# Nanobody variants against actinodefensin-associated protein B

The target is actinodefensin-associated protein B from Streptosporangiaceae, or possibly one domain of it.

Target sequence: MSARVAPHIILTPLPLGGAIMMDKLTLGTAELGEAEMTLLRSILEGAERPQGELVEQMRHIGWLIVEGND

Starting nanobody, numbered sequentially along the chain: EVQLLESGGGLVQPGGSLRLSCAASGRTLSGMNVGWFRQAPGKGREFVATIPGSGGITYYGDSVKGRFTISRDNSKNTAYLQMNSLRAEDTAVYYCAAAERLLRLSLLGSRKMYWGQGTQVTVSS

Backbone model:
Amino acid sequence: MSARVAPHIILTPLPLGGAIMMDKLTLGTAELGEAEMTLLRSILEGAERPQGELVEQMRHIGWLIVEGND
Amino acid sequence: EVQLLESGGGLVQPGGSLRLSCAASGRTLSGMNVGWFRQAPGKGREFVATIPGSGGITYYGDSVKGRFTISRDNSKNTAYLQMNSLRAEDTAVYYCAAAERLLRLSLLGSRKMYWGQGTQVTVSS
């Protein structure tokens, strides 16, 4: 399995840790804490499997694309 | 419920400037994400800019970055789009939009967007 952020989403890492995600289609925003951003980064880099509550929430709203071919 | 009314559109020469306003009524824009979209004839709606209700970071579409500035004045319940160095390709109907800022990801798919009726911007010599 692999994962990537959907093309209409901007992921902005924050200087003190964490990140902001912004949806260009809906104006939706969400703030990720340090732990959430660390997990997301490791998933995007392929170091962790794309699973768990955060992943399921992001998949549900179309912010994360998970590919089941790996 | 919020109602949005855009103003400030018009005819301007290339290289000119316009400032669009988006006045809200019915409820405060405070805490809402506010943005501008535009639609040129025969094209789909394009994201222009947004200023989140939580403040801080503003976002711009690639075609307007460096030329347009979004801002808000919560005391006047109004958002603004300052458009500088205008080009013919900026010709479009500009729409203000607002959406509630939600605290949890699981709620984002159910929130309502509010739209203004649009203001025409024409850039022509």

All structures and binding effects here are computed predictions, not experimental findings.

## Thr50Lys, Tyr59Gly and Gly109Glu

In the binder's CDR2, Thr50 rests on target Met22, while Tyr59 covers target Ile10 and Met22 and hydrogen-bonds to Thr12. CDR3's Gly109 grazes target Ile61. One would expect this variant to bind far more weakly than the starting design, which remains the running best. No reliable pose emerges. Removing the ring and adding charges beside nonpolar residues could both hurt.

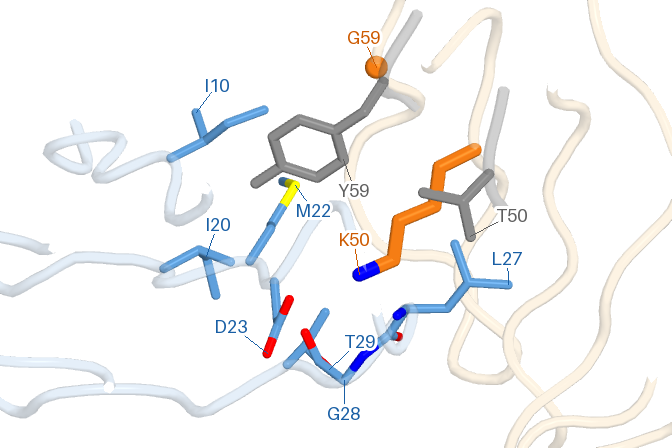
Thr50Lys and Tyr59Gly near target Ile10, Met22 and Leu27, with old side chains in gray, new ones in orange and target residues in blue. The close-ups each come from a single predicted structure, whose polar contacts are dashed; only those that persist from model to model count as bonds in the text.

## Asn33Leu, Tyr59Gln and Arg101Asp

The binder's CDR1 residue Asn33 hydrogen-bonds to target Thr29 and the Leu27 backbone. Tyr59 covers target Ile10 and Met22, and CDR3's Arg101 brushes target Thr29. This variant performs worse than the running best in the predictions. Its placement is uncertain, but leucine's side chain cannot supply asparagine's hydrogen bonds, a plausible cost.

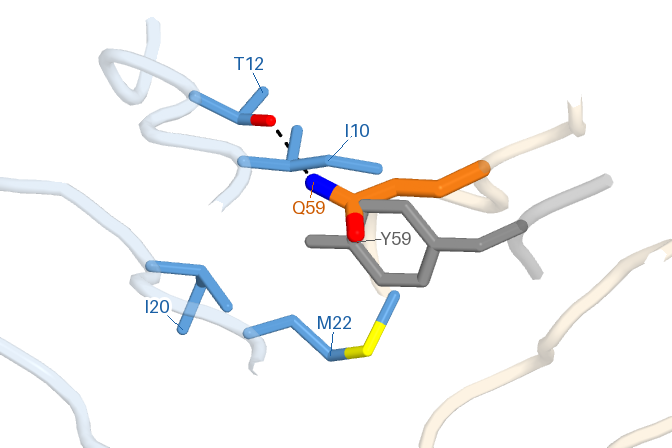
Tyr59Gln beside target Ile10, Thr12, Ile20 and Met22.

## Pro52Val and Ala99Ile

The binder's Pro52, in CDR2, has no lasting target contact, and Ala99, in CDR3, just reaches target Thr26. With these swaps, the modelled binder appears to bind more tightly, and it becomes the running best.

Val52 now meets target Thr29, and Ile99 lies against target Leu27. The binder's Arg111 loses its hydrogen bond to the target Thr26 backbone, and Met113 leaves target Leu27. The added nonpolar packing probably outweighs these losses, though neither swap can be credited alone.

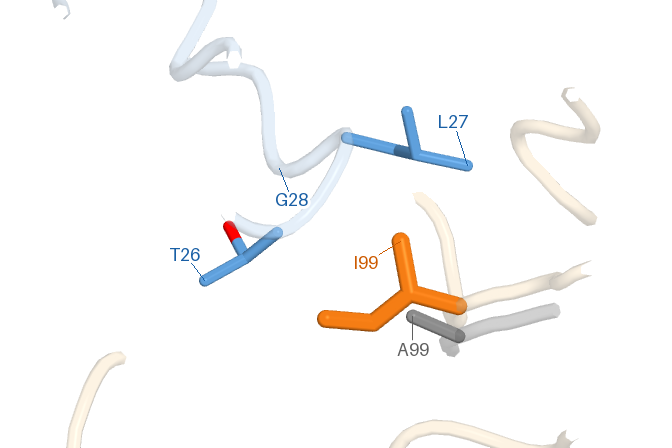
Ala99Ile beside target Thr26, Leu27 and Gly28.

## Asn33Leu and Leu105Gln

The binder's Asn33 bonds to target Leu27 and Thr29, and Leu105, in CDR3, sits against target Ala30, Gln57 and Trp63. One would expect much weaker binding than with the running best. The complex is not predicted with confidence. Each swap plausibly mismatches its site, putting a hydrocarbon where hydrogen bonds were and an amide in a largely nonpolar patch.

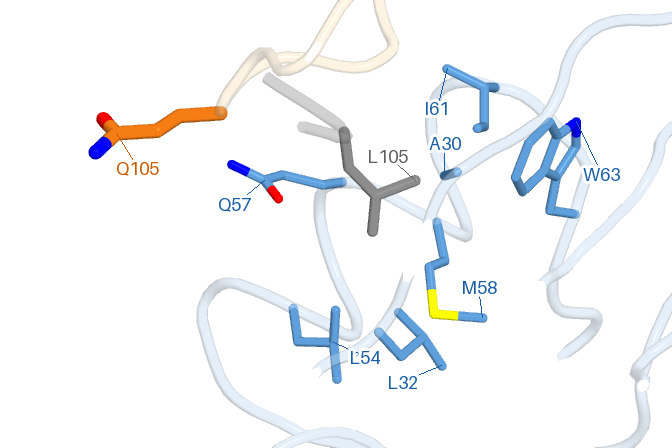
Leu105Gln, laid onto the earlier design's pose, near target Ala30, Gln57, Ile61 and Trp63.

## Tyr59Gly and Leu108Pro

The binder's Tyr59 spans target Ile10, Thr12 and Met22, while CDR3's Leu108 leans on target Ile61. This variant is predicted to perform far worse than the running best.

Gly59 and Pro108 only skim those surfaces, and the Thr12 hydrogen bond disappears. The binder's Val52 gains target Met22 and Met113 regains Leu27, but Thr50 loses both and framework Phe37 loses target Leu25. Smaller side chains likely leave these nonpolar patches poorly covered.

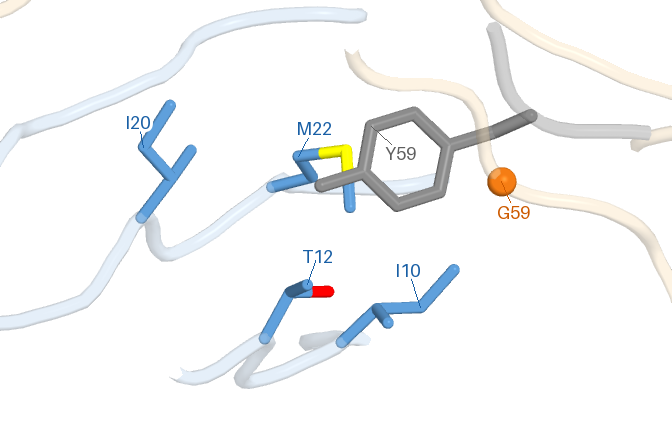
Tyr59Gly beside target Ile10, Thr12, Ile20 and Met22.

## Asn33Leu, Tyr59Arg and Arg111Val

The binder's Asn33 and Tyr59 hydrogen-bond to the target, whereas CDR3's Arg111 now only grazes target Thr26, Gly28 and Thr29. With these swaps, predicted binding is much less tight. There is no dependable pose. The first two swaps are the likelier culprits, as they replace well-engaged residues.

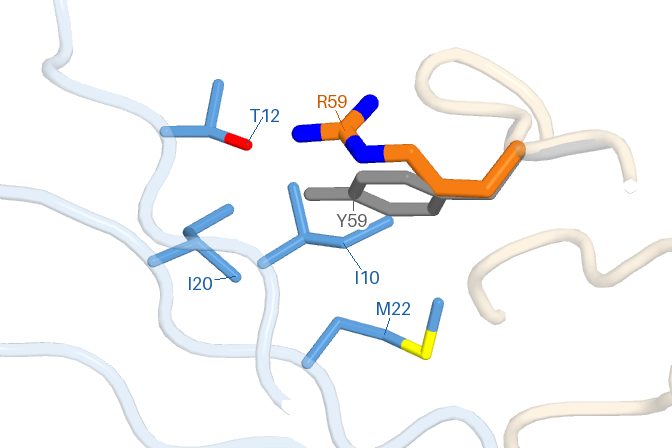
Tyr59Arg, laid onto the earlier design's pose, near target Ile10, Thr12 and Met22.

## Thr50Arg, Tyr59Ser and Leu102Lys

The binder's Thr50 touches target Met22 and Leu27, Tyr59 covers target Ile10 and Met22, and CDR3's Leu102 brushes target Thr29. One would expect this variant to bind far more weakly than the running best. Its position is unresolved. Arginine may be too long and charged for threonine's nonpolar site, and serine too short to replace a ring.

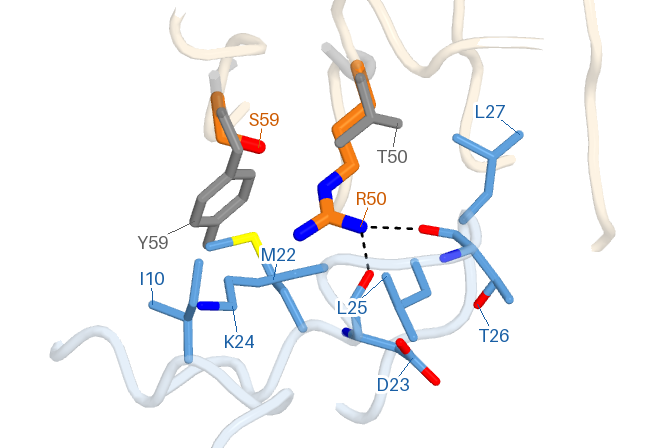
Thr50Arg and Tyr59Ser near target Ile10, Met22 and Leu27.

## Asn33His, Ile99Val and Leu108Lys

The binder's Asn33 and Ile99 both engage target Leu27, and Leu108 rests on target Ile61. The variant performs far worse than the running best in the predictions, with no trustworthy pose. Histidine may not reproduce asparagine's bonding geometry, and lysine brings charge to a nonpolar contact.

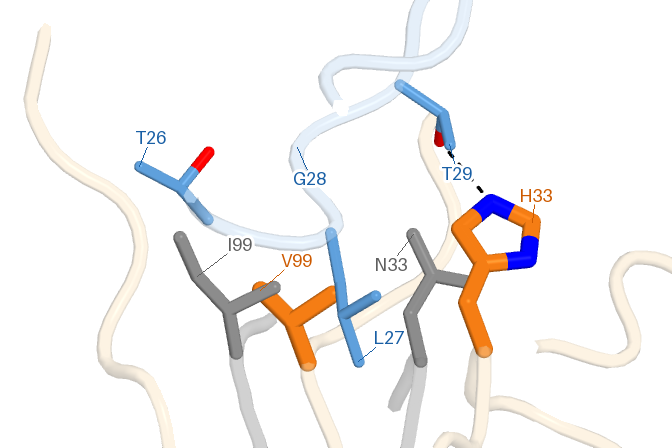
Asn33His and Ile99Val beside target Thr26, Leu27, Gly28 and Thr29.

## Asn33Phe and Leu105Arg

The binder's Asn33 bonds to target Thr29 and the Leu27 backbone, while Leu105 contacts target Ala30, Gln57 and Trp63. With this pair, the modelled binder appears to bind much less tightly and finds no convincing position. Phenylalanine lacks a polar group, and arginine's charge probably suits the patch around target Trp63 poorly.

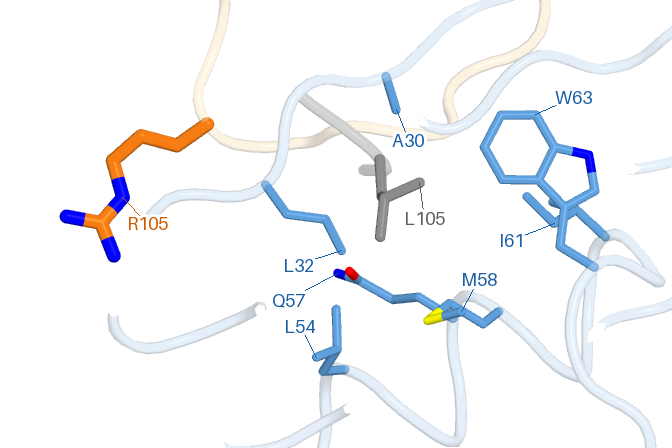
Leu105Arg, laid onto the earlier design's pose, near target Ala30, Gln57, Ile61 and Trp63.

## Gly35Leu and Ser106Thr

The binder's Gly35, in CDR1, lightly touches target Leu27, as CDR3's Ser106 does target Gln57. One would expect far weaker binding than with the running best. No reliable pose is available to explain this. Leucine may crowd space that target Leu27 needs, though the smaller change at 106 could also contribute.

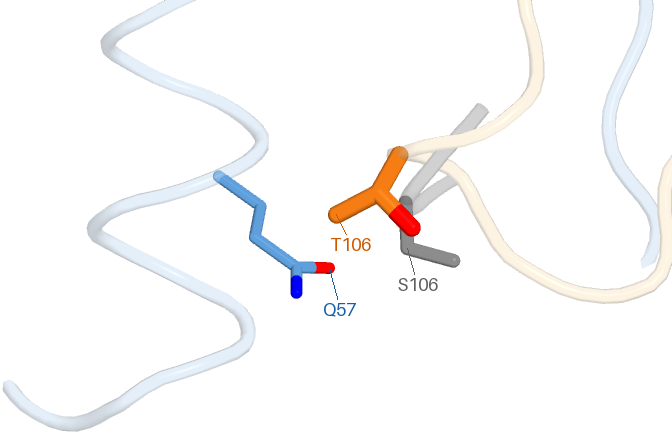
Ser106Thr beside target Gln57.

## Tyr59Leu and Arg111Tyr

The binder's Tyr59 covers target Ile10 and Met22 and bonds to Thr12, while Arg111 skims target Thr26, Gly28 and Thr29. This variant is predicted to perform worse than the running best.

Leu59 touches target Thr12 and Met22 but loses Ile10 and the hydrogen bond. Tyr111 settles on target Gly28, while the binder's Thr50 leaves target Leu27 and Leu105 leaves Gln57. Nonpolar bulk at 59 seems to replace only part of what tyrosine offers.

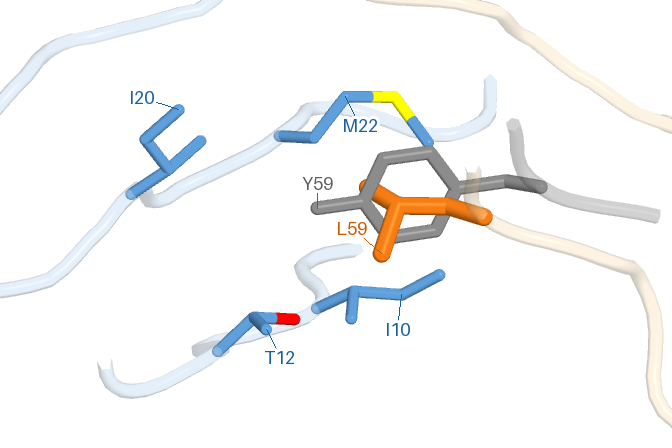
Tyr59Leu beside target Ile10, Thr12, Ile20 and Met22.

## Asn33Leu and Ile99Asn

The binder's Asn33 bonds to target Thr29 and the Leu27 backbone, and Ile99 presses against Leu27. With these swaps, predicted binding is far less tight.

Leu33 still touches both partners, without hydrogen bonds. Asn99 bonds to the target Thr26 backbone instead of packing against Leu27, which also loses the binder's framework Phe47 but regains Met113. The arrangement of polar and nonpolar groups apparently matters, since exchanging their places preserves neither original interaction.

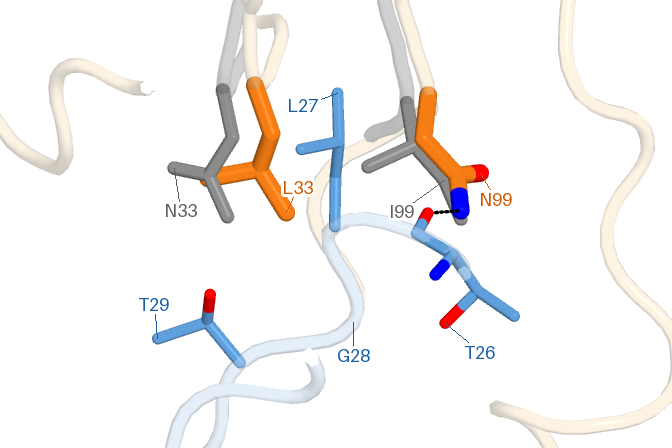
Asn33Leu and Ile99Asn beside target Thr26, Leu27, Gly28 and Thr29.

## Val34Arg, Ile99Tyr and Arg111Ser

The binder's Val34, in CDR1, grazes target Leu27, Ile99 lies against it, and Arg111 brushes nearby target residues. One would expect this variant to bind much more weakly than the running best. Its pose is uncertain. Tyrosine may crowd target Leu27, and arginine at 34, usually an inward-facing position, could disturb the nanobody's fold.

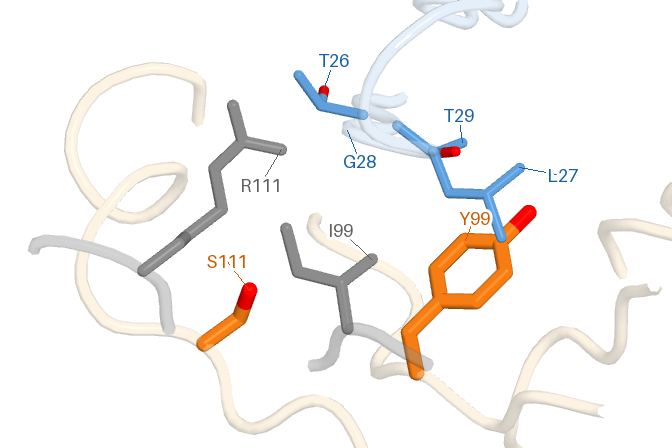
Ile99Tyr and Arg111Ser near target Thr26, Leu27, Gly28 and Thr29.

## Val52Ile, Ile99Ala and Arg111Gln

The binder's Val52 meets target Thr29, Ile99 meets target Leu27, and Arg111 is only loosely engaged. In the predictions, this variant performs about on par with the running best, which stays in place.

Ile52 adds target Ile20, Ala99 still contacts target Leu27, and Gln111 remains peripheral. The binder's Leu105 gains target Ile61, while Thr50 loses target Leu27. Gains and losses may cancel, and neither Ile99 nor Arg111 looks indispensable.

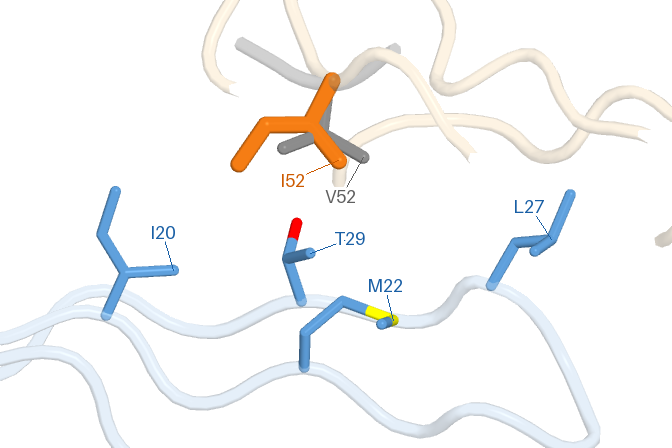
Val52Ile near target Ile20, Met22, Leu27 and Thr29.

## Leu103Ser, Leu105Ile and Met113Ile

In the binder's CDR3, Leu103 grazes target Glu31, Leu105 contacts target Ala30, Gln57 and Trp63, and Met113 rests on target Thr26. With these swaps, the modelled binder appears to bind more tightly, and all three enter the running best.

Ser103 has no persistent contact, Ile105 adds target Ile61, and Ile113 keeps target Thr26. The binder's Phe37 also gains target Lys24, and Ile99 gains Gly28. Isoleucine's branching may fit the target's helix better at 105, although that swap is not isolated.

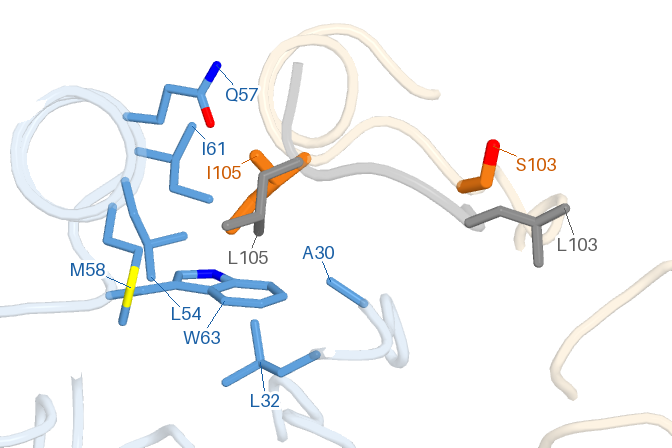
Leu105Ile and Leu103Ser, with target Ala30, Gln57, Met58, Ile61 and Trp63.

## Gly35Pro, Ile57Leu and Arg111Asn

The binder's Gly35 skims target Leu27, CDR2's Ile57 skims target Ile20, and Arg111 now has no regular contact. One would expect far weaker binding than with the running best. No credible pose emerges. Proline, which restricts the backbone and removes its hydrogen-bond donor, may distort the binder next to target Leu27.

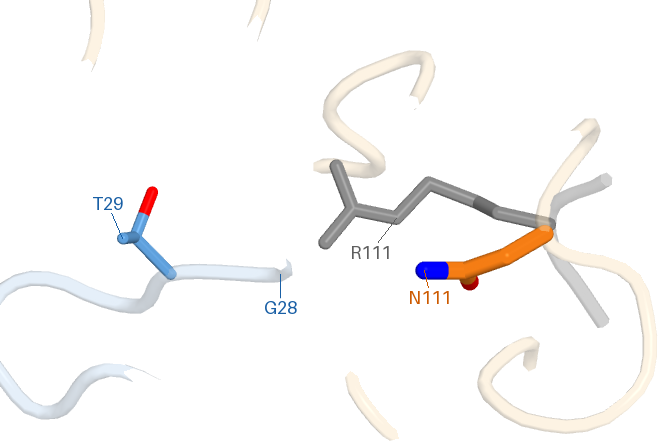
Arg111Asn, laid onto the earlier design's pose, near target Gly28 and Thr29.

## Tyr59Ser, Leu108Arg and Arg111Gln

The binder's Tyr59 spans target Ile10, Thr12 and Met22, Leu108 covers target Ile61 and Trp63, and Arg111 is disengaged. This variant is predicted to perform far worse than the running best and cannot be placed reliably. Gln111 appeared earlier in a variant that held level, so suspicion falls on the lost ring and the charge at 108.

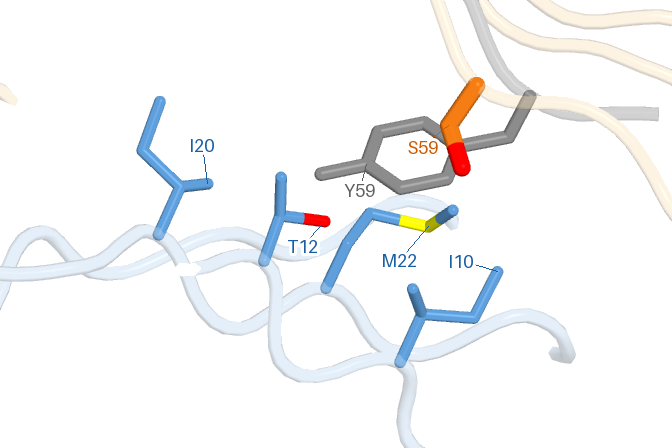
Tyr59Ser beside target Ile10, Thr12, Ile20 and Met22.

## Gly35Pro and Tyr59Val

The binder's Gly35 lies just within reach of target Leu27, and Tyr59 covers target Ile10, Thr12 and Met22. With this pair, predicted binding is much less tight, and the pose is unresolved. Valine lacks tyrosine's reach and hydroxyl, and proline may again strain the backbone.

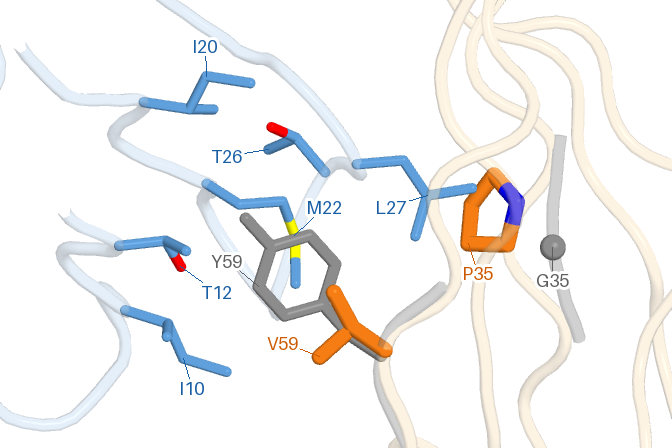
Tyr59Val and Gly35Pro, laid onto the earlier design's pose, near target Ile10, Thr12, Met22 and Leu27.

## Met32Phe, Ser54Ile and Leu102Thr

The binder's Met32 in CDR1 and Ser54 in CDR2 make no lasting target contact, and Leu102 brushes target Thr29. One would expect this variant to bind more tightly than the running best, and all three swaps are kept.

Phe32 and Ile54 remain disengaged, Thr102 still only brushes target Thr29, and the binder's Ile99 gains target Thr26. These contacts do little to explain the improvement.

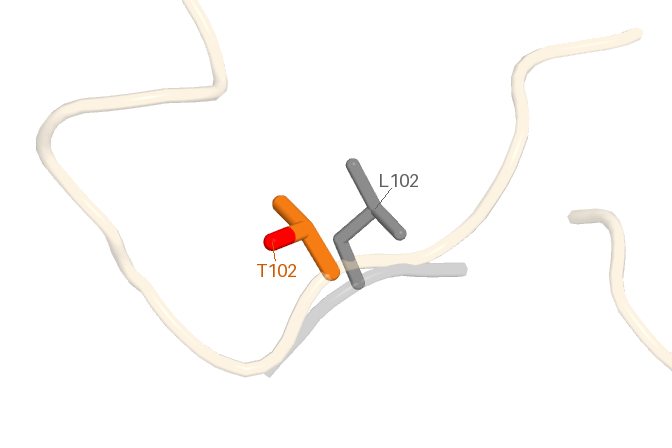
Leu102Thr, with no target residue close enough to be drawn.

## The final design

This last variant is the best overall, carrying Met32Phe, Pro52Val, Ser54Ile, Ala99Ile, Leu102Thr, Leu103Ser, Leu105Ile and Met113Ile. It is predicted to bind far better than the starting design, with moderate confidence in its interface.

Final sequence: EVQLLESGGGLVQPGGSLRLSCAASGRTLSGFNVGWFRQAPGKGREFVATIVGIGGITYYGDSVKGRFTISRDNSKNTAYLQMNSLRAEDTAVYYCAAIERTSRISLLGSRKIYWGQGTQVTVSS

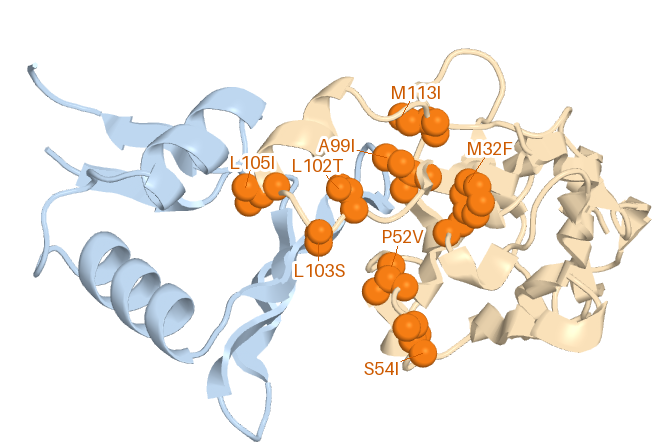
The whole final complex, with the target in pale blue, the binder in pale orange and side chains that differ from the start as orange spheres.

## What this target wants from a binder

The predictions favor mostly nonpolar contacts with well-placed hydrogen bonds, though no swap is tested alone. Target Leu27 is central, surrounded by the binder's Phe37, Phe47, Thr50 and Ile99, with Val52 on target Thr29 and Ile113 on target Thr26. Aliphatic side chains suit binder positions 52 and 99.

The binder's Asn33 supplies hydrogen bonds to target Thr29 and the Leu27 backbone. Its Tyr59 offers a ring to target Ile10 and Met22 and a hydrogen bond to Thr12. Every variant replacing either residue fares worse. In CDR3, the predictions favor branched nonpolar side chains at 105 and 108, facing the patch formed by target Ala30, Gln57, Met58, Ile61 and Trp63.

They disfavor variants with long, charged side chains at binder positions 50, 105 or 108, glutamine at 105, proline at 108, asparagine or tyrosine at 99, or leucine or proline in place of Gly35.